Biochemist: The target is a DP-EP family protein from the Telluria group.

Target sequence: MQENTTTEPEFDNVQVTAIPYVDENGKTKYRTTFNPETVTVTTHDAILNYQLVAPTPDGVKFSKVSIKPEHSDQFSEPSISVSGKMVTFSDANTVKESLALTFHFTDSDGVEFLVDPEVDNNPPITKEI

Starting binder: ELAKEIAEKFAERDEEGIEVLKSYKTGKMKGYYLKYKGKKYRMFFERLKEDTNSVFAVVFELDKNNKIKGAPYILDRQ

Computed backbone of the complex, before any changes:
Amino acid sequence: MQENTTTEPEFDNVQVTAIPYVDENGKTKYRTTFNPETVTVTTHDAILNYQLVAPTPDGVKFSKVSIKPEHSDQFSEPSISVSGKMVTFSDANTVKESLALTFHFTDSDGVEFLVDPEVDNNPPITKEI
Amino acid sequence: ELAKEIAEKFAERDEEGIEVLKSYKTGKMKGYYLKYKGKKYRMFFERLKEDTNSVFAVVFELDKNNKIKGAPYILDRQ
């Protein structure tokens, strides 16, 4: 099969909310959502951006990002924006696979939490050079 | 940092010295392949309010093989 796919790289924005609640012991915890819940990446060299949006409290920020499997050659090194409200990286998307991310967050009181969303890589059949 | 200069120049509509090799739209973002001071970049750019310098921009440096070289610079100017 010899199909050439000519597709400009996509930019995928994922809206993230993190909403505090107090558990039965008086400890602050967070409920998080991702929209979309799982990103399906369909072009080579896509850009992924995770953005904290309202009603997330202003003091909640990304503090660290890690990738599973470790040593994946698919994702570039991520950056966290100066405000702490965005994480951006690229995804080569050359292998059909599911990859996991771990996002670490802090709030203005120093509370830490993490979540593990997934990314589904679904590369084109034929890569354009 | 040159990636920061690129993002700021686009935000301020003063793109002197930046060569646009290719551009395209993807949703609300505009994608660019750029050359600036002898290096190549990919940028995604969105003007948040047309009459302001409020922008969202992401700039990646490319290596000689057009592969992303390191972490991007992110400008989120409200």
């Amino acid at each position: 099969m010899q199909e050439n796919t000519t597709t400009e790289p996509e930019f995928d924005n994922v809206q993230v909310t993190a909403i505090p609640y107090v558990d039965e012991n008086g400890k602050t915890k967070y409920r998080t959502t991702f929209n979309p819940e799982t990103v399906t990446v369909t072009t080579h060299d896509a850009i992924l951006n995770y953005q904290l949006v309202a009603p997330t409290p202003d003091g909640v920020k990304f503090s660290k990002v890690s990738i599973k499997p470790e040593h994946s050659d698919q994702f570039s090194e991520p950056s966290i924006s100066v405000s702490g409200k965005m994480v951006t990286f690229s995804d080569a998307n050359t292998v059909k696979e599911s990859l996991a991310l771990t996002f670490h967050f802090t709030d203005s009181d120093g509370v830490e939490f993490l979540v593990d969303p997934e990314v589904d890589n679904n590369p084109p059949i034929t890569k354009e050079i | 940092e040159l990636a920061k200069e690129i993002a700021e120049k686009f935000a301020e509509r003063d793109e002197e010295g930046i060569e646009v090799l290719k551009s395209y739209k993807t949703g609300k973002m505009k994608g660019y392949y750029l050359k600036y001071k002898g290096k190549k970049y990919r940028m995604f750019f969105e003007r948040l309010k047309e009459d302001t310098n409020s922008v969202f921009a992401v700039v990646f440096e490319l290596d000689k093989n057009n592969k992303i070289k390191g972490a991007p610079y992110i400008l989120d100017r409200q």

All structures and binding changes here are computed predictions, not measurements.

What do the binder mutations Y24H and Y33N do in the first trial?

Structural biologist: Predicted affinity is lower. On the binder's first strand, Y24 rests against target E8 and hydrogen-bonds to the backbone of target P9. The shorter histidine keeps only the E8 contact. N33 gives up a faint touch on the same stretch, and binder R42 loses its hydrogen bond to the backbone of target D45. The missing bonds may explain the decline, and the start remains the working design.

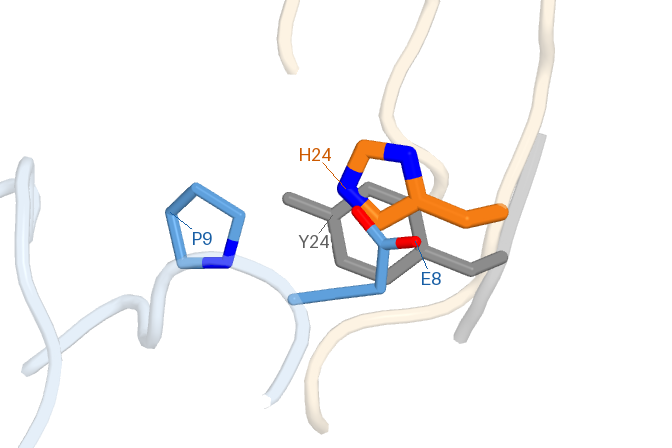
Y24H beside target E8 and P9, with the old side chain gray, the new one orange and target residues blue. In every panel, a dashed line is a polar contact in that particular model; some don't hold up in repeat predictions, and the text doesn't count them.

Biochemist: What about F44Y with A71Q?

Structural biologist: The modelled interaction gets much weaker. On the third strand, Y44 keeps phenylalanine's contacts with target F11 and I47 and adds a hydrogen bond to the backbone of target P9. Loop residue Q71 stays against target E77 and bonds to the backbone of target P78. These contacts don't explain the drop, and neither mutation can be blamed alone.

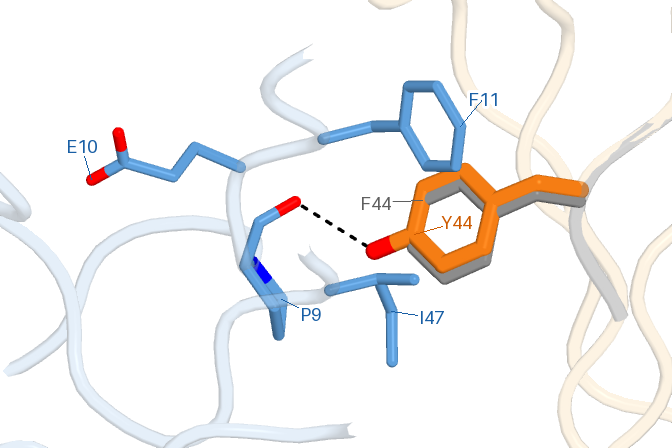
F44Y with target P9, F11 and I47.

Biochemist: How do P72A and I74F fare?

Structural biologist: They are far inferior by the score. Binder P72 lies against target S79 and T88, with a backbone hydrogen bond to S79; alanine retains only T88. On the fifth strand, I74 covers target S79, S81 and T88, whereas phenylalanine meets target N49 and M86 as the binder shifts. Binder F56 loses those same two partners, so the new ring may be competing with it.

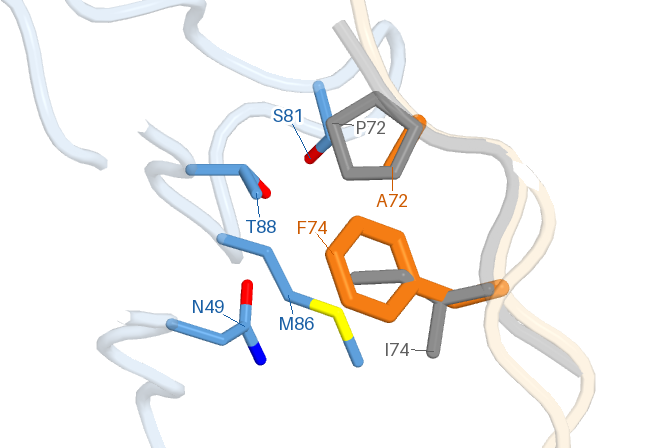
P72A and I74F near target N49, S81, M86 and T88, with the old binder laid onto the new pose.

Biochemist: And R42A with V58Y?

Structural biologist: Predicted affinity is much lower. Binder R42 normally touches target P9 and bonds to the backbone of target D45, while V58, on the fourth strand, sits against target T88. The variant cannot be placed reliably, so its contacts are unknown. Losing arginine's reach or crowding the sheet with tyrosine could each contribute.

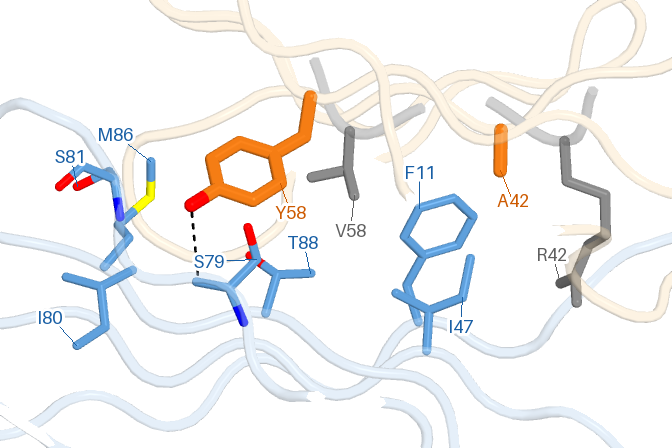
R42A and V58Y with target F11, I47, M86 and T88.

Biochemist: What happens with K22W and A71K?

Structural biologist: The modelled interaction gets weaker. Binder K22 forms a salt bridge with target E8; tryptophan still touches that glutamate but cannot pair with its charge. K71 lies against target E77, as alanine does, without forming a salt bridge. The lost charge pair is a plausible cause, though it isn't tested alone.

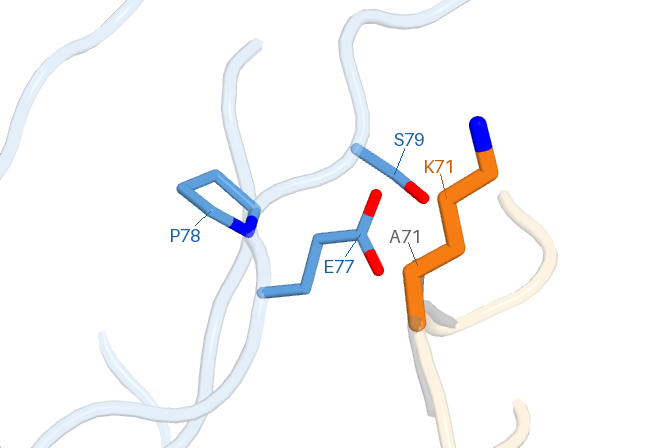
A71K beside target E77, P78 and S79.

Biochemist: How does the trial of R42F and V58S turn out?

Structural biologist: It is inferior by the score. The binder adopts a different pose, with F42 against target F11 and I47 instead of arginine's partners, P9 and D45. S58 loses valine's contact with target T88. Phenylalanine cannot supply arginine's side-chain hydrogen bond, and serine offers little nonpolar surface, so either might unsettle the original arrangement.

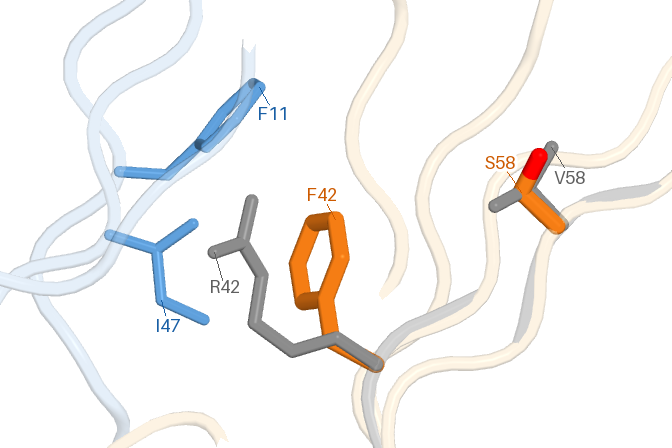
R42F and V58S near target F11 and I47, with the old binder laid onto the new pose.

Biochemist: What about A3K with Q78R?

Structural biologist: Predicted affinity is higher, and this becomes the working design. Binder position 3, in the helix, has no lasting target contact before or after. At the binder's tail, Q78 has none either, while arginine just brushes target Q51 and M86. Binder F56 also loses contact with target N49, so the contacts offer little explanation for the gain.

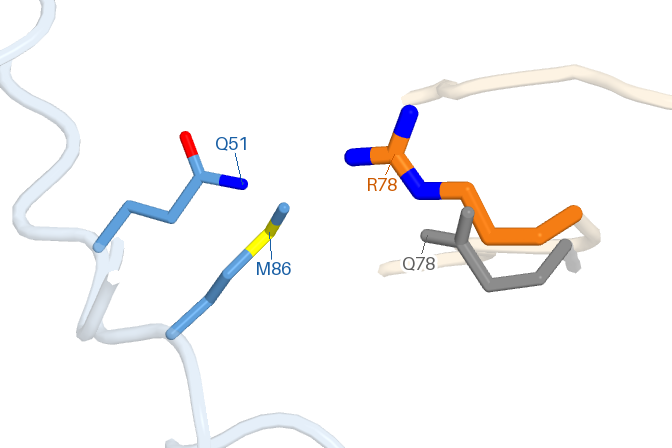
Q78R near target Q51 and M86.

Biochemist: And L2D with T26V?

Structural biologist: The modelled interaction gets stronger, so both carry forward. Binder position 2 makes no steady contact either way. On the first strand, T26 grazes target P9, E10 and F11, and valine grazes P9 and F11. Replacing a hydroxyl with a methyl may suit those nonpolar rings, while aspartate often stabilizes the start of a helix. Their contributions can't be separated.

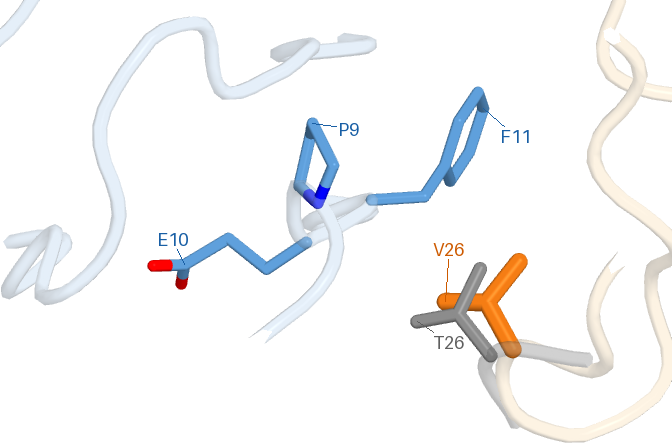
T26V beside target P9, E10 and F11.

Biochemist: What do R42L and P72V do?

Structural biologist: They are far inferior to the working design by the score. L42 keeps a contact with target I47 but loses arginine's hold on target P9 and D45. V72 preserves the backbone bond to target S79, yet its side chain moves from target S79 and T88 to S81. Binder A71 and I74 also lose contacts, suggesting that proline's rigidity helps seat this segment.

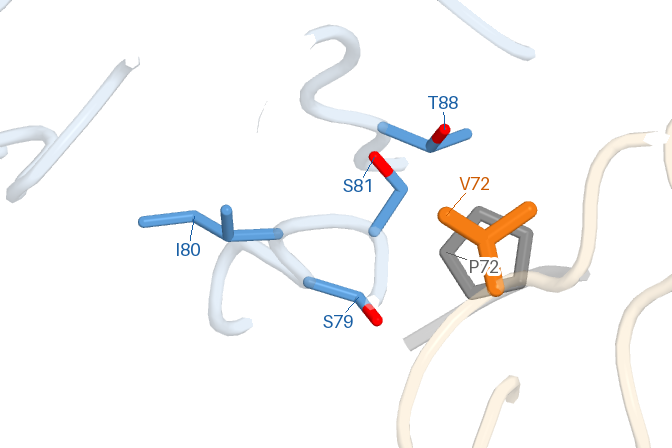
P72V near target S79, S81 and T88, with the old binder laid onto the new pose.

Biochemist: How about M29I and I74K?

Structural biologist: Predicted affinity is far lower. In the working design, M29 on the second strand meets target F11, and I74 covers target S79, S81 and T88. No dependable arrangement emerges for the variant. Burying lysine's charge could be costly, and branched isoleucine may fit less well than flexible methionine, but both ideas are conjecture.

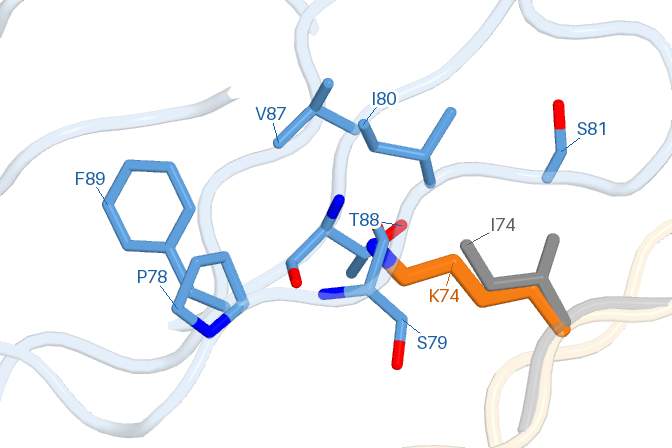
I74K near target S79, S81 and T88, with the variant laid onto the earlier design's pose.

Biochemist: What comes of F60Y with R78I?

Structural biologist: The modelled interaction gets much weaker. On the fourth strand, F60 lies against target I47 and F89. Tyrosine keeps I47 and bonds to the backbone of target S90, but loses F89, while I78 gives up the tail's faint contacts. Binder D76 gains hydrogen bonds, yet P72 loses its bond to target S79 and its contact with target T88. Accommodating the hydroxyl may displace that loop.

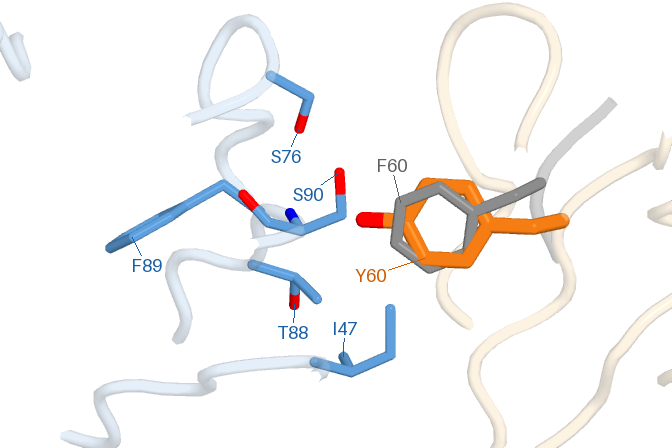
F60Y with target I47, F89 and S90.

Biochemist: And R42K with F60W?

Structural biologist: That pair is inferior by the score. Lysine keeps the charge but none of arginine's steady contacts with target P9, D45 and I47. W60 still meets target I47 but trades target F89 for T88. New contacts form at target V82, while binder K22 and Y24 let go of target E8 and P9. Positive charge alone seems insufficient at binder position 42, although the larger ring could also drive the rearrangement.

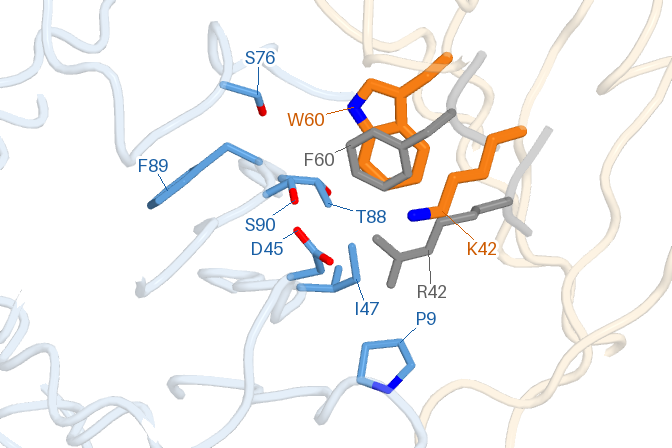
R42K and F60W with target P9, D45, I47, T88 and F89.

Biochemist: What about F60D and R78Y?

Structural biologist: Predicted affinity is much lower. D60 only skims target I47 and loses target F89. Y78 turns arginine's light touch into a hydrogen bond with target Q51 and packing against target M86. Those gains probably cannot offset putting a small, charged side chain on a hydrophobic patch.

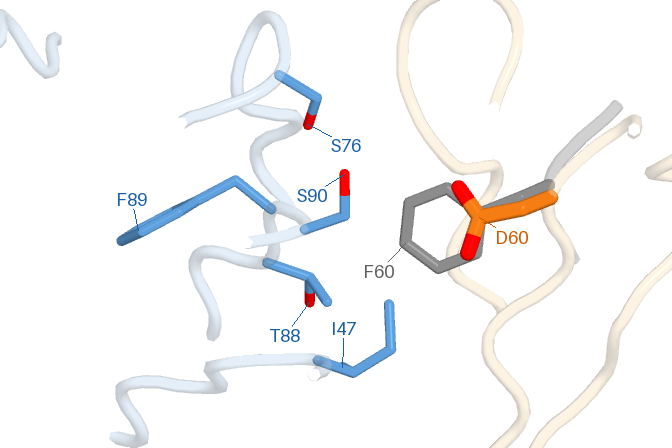
F60D with target I47, F89 and S90.

Biochemist: How does F44Y do alongside E46Q?

Structural biologist: It is superior by the score, and both mutations join the working design. Y44 contacts target F11 and I47 just as phenylalanine does, and binder position 46, on the same strand, has no steady contact either way. Removing a negative charge might suit this acidic target, but the contacts don't settle it. The earlier drop with F44Y may therefore reflect A71Q or the different background.

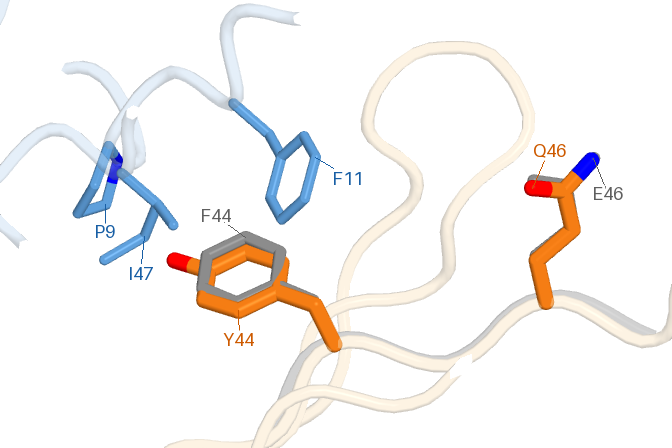
F44Y and E46Q with target P9, F11 and I47.

Biochemist: What happens with G31I and G70S?

Structural biologist: The modelled interaction gets far weaker. Binder position 31 makes no steady contact in either form, and S70 grazes target S76 and E77 as glycine does. Elsewhere, binder K69 gains a backbone bond to target E77, while Y24 loses its bond to target P9 and V26 leaves target E10 and F11. The effect looks indirect: either glycine may allow a tight fit or backbone shape that larger residues disturb.

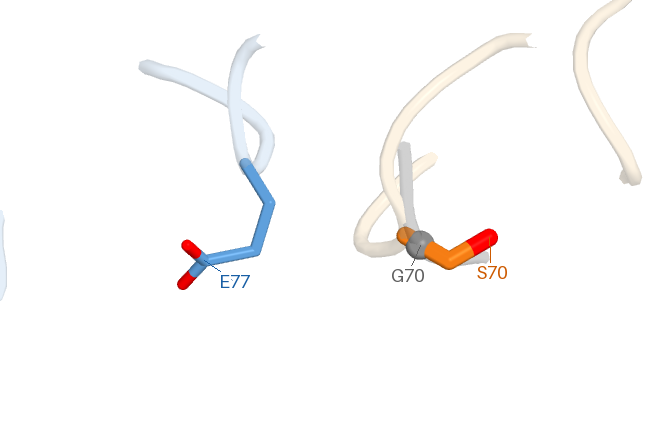
G70S beside target E77.

Biochemist: And Y24H with A71R?

Structural biologist: Predicted affinity is lower, so neither is kept. R71 adds a salt bridge to alanine's contact with target E77. H24 stays against target E8 and hydrogen-bonds to it, but tyrosine's bond to the backbone of target P9 disappears, and binder V26 loses target E10. Both histidine variants lack the P9 bond, which suggests it matters, though neither isolates it.

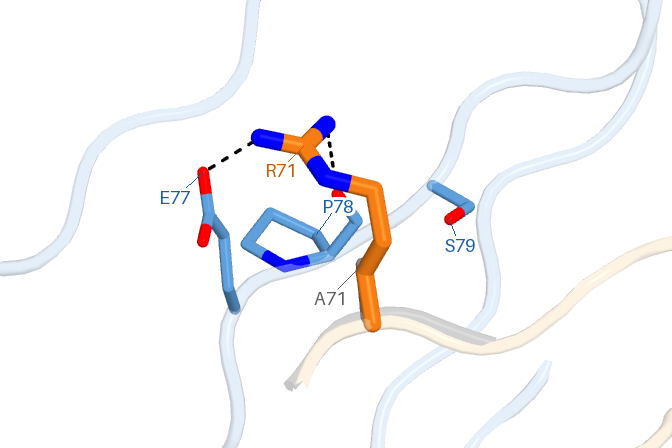
A71R beside target E77, P78 and S79.

Biochemist: Which design comes out best overall?

Structural biologist: The one carrying L2D, A3K, T26V, F44Y, E46Q and Q78R. Its predicted affinity is much higher than the starting binder's, and its interface is modelled with confidence.

Final binder: EDKKEIAEKFAERDEEGIEVLKSYKVGKMKGYYLKYKGKKYRMYFQRLKEDTNSVFAVVFELDKNNKIKGAPYILDRR

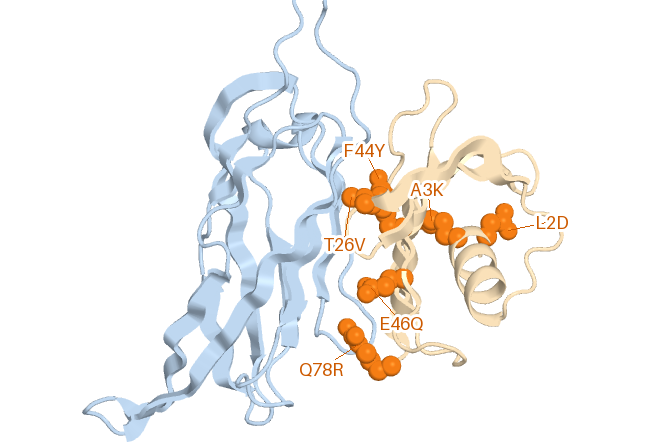
The final complex, with the target pale blue, the binder pale orange and side chains that differ from the start as orange spheres.

Biochemist: What does this target want from a binder?

Structural biologist: The predictions favor a largely hydrophobic sheet face. Binder M29, Y44 and F56 gather around target F11, with V26 alongside, and Y44 and F60 cover target I47. Position 44 accommodates phenylalanine or tyrosine, while 60 does best with phenylalanine. Compact, nonpolar V58, P72 and I74 meet target T88, with P72 also making a backbone bond to target S79.

The favored polar anchors are binder K22 for the charge of target E8, Y24 for the backbone of target P9, and R42 for the backbone of target D45.

Because mutations come in pairs, single-position lessons remain inferences. Still, the predictions argue against replacing those anchors or P72, putting charge at 60 or 74, enlarging 58, 60 or 74, or replacing both glycines at 31 and 70. Longer polar residues at 71 bring no evident benefit, and extra hydrogen bonds do not guarantee a stronger modelled interaction. The favored designs preserve the central contacts and vary mainly the residues around them.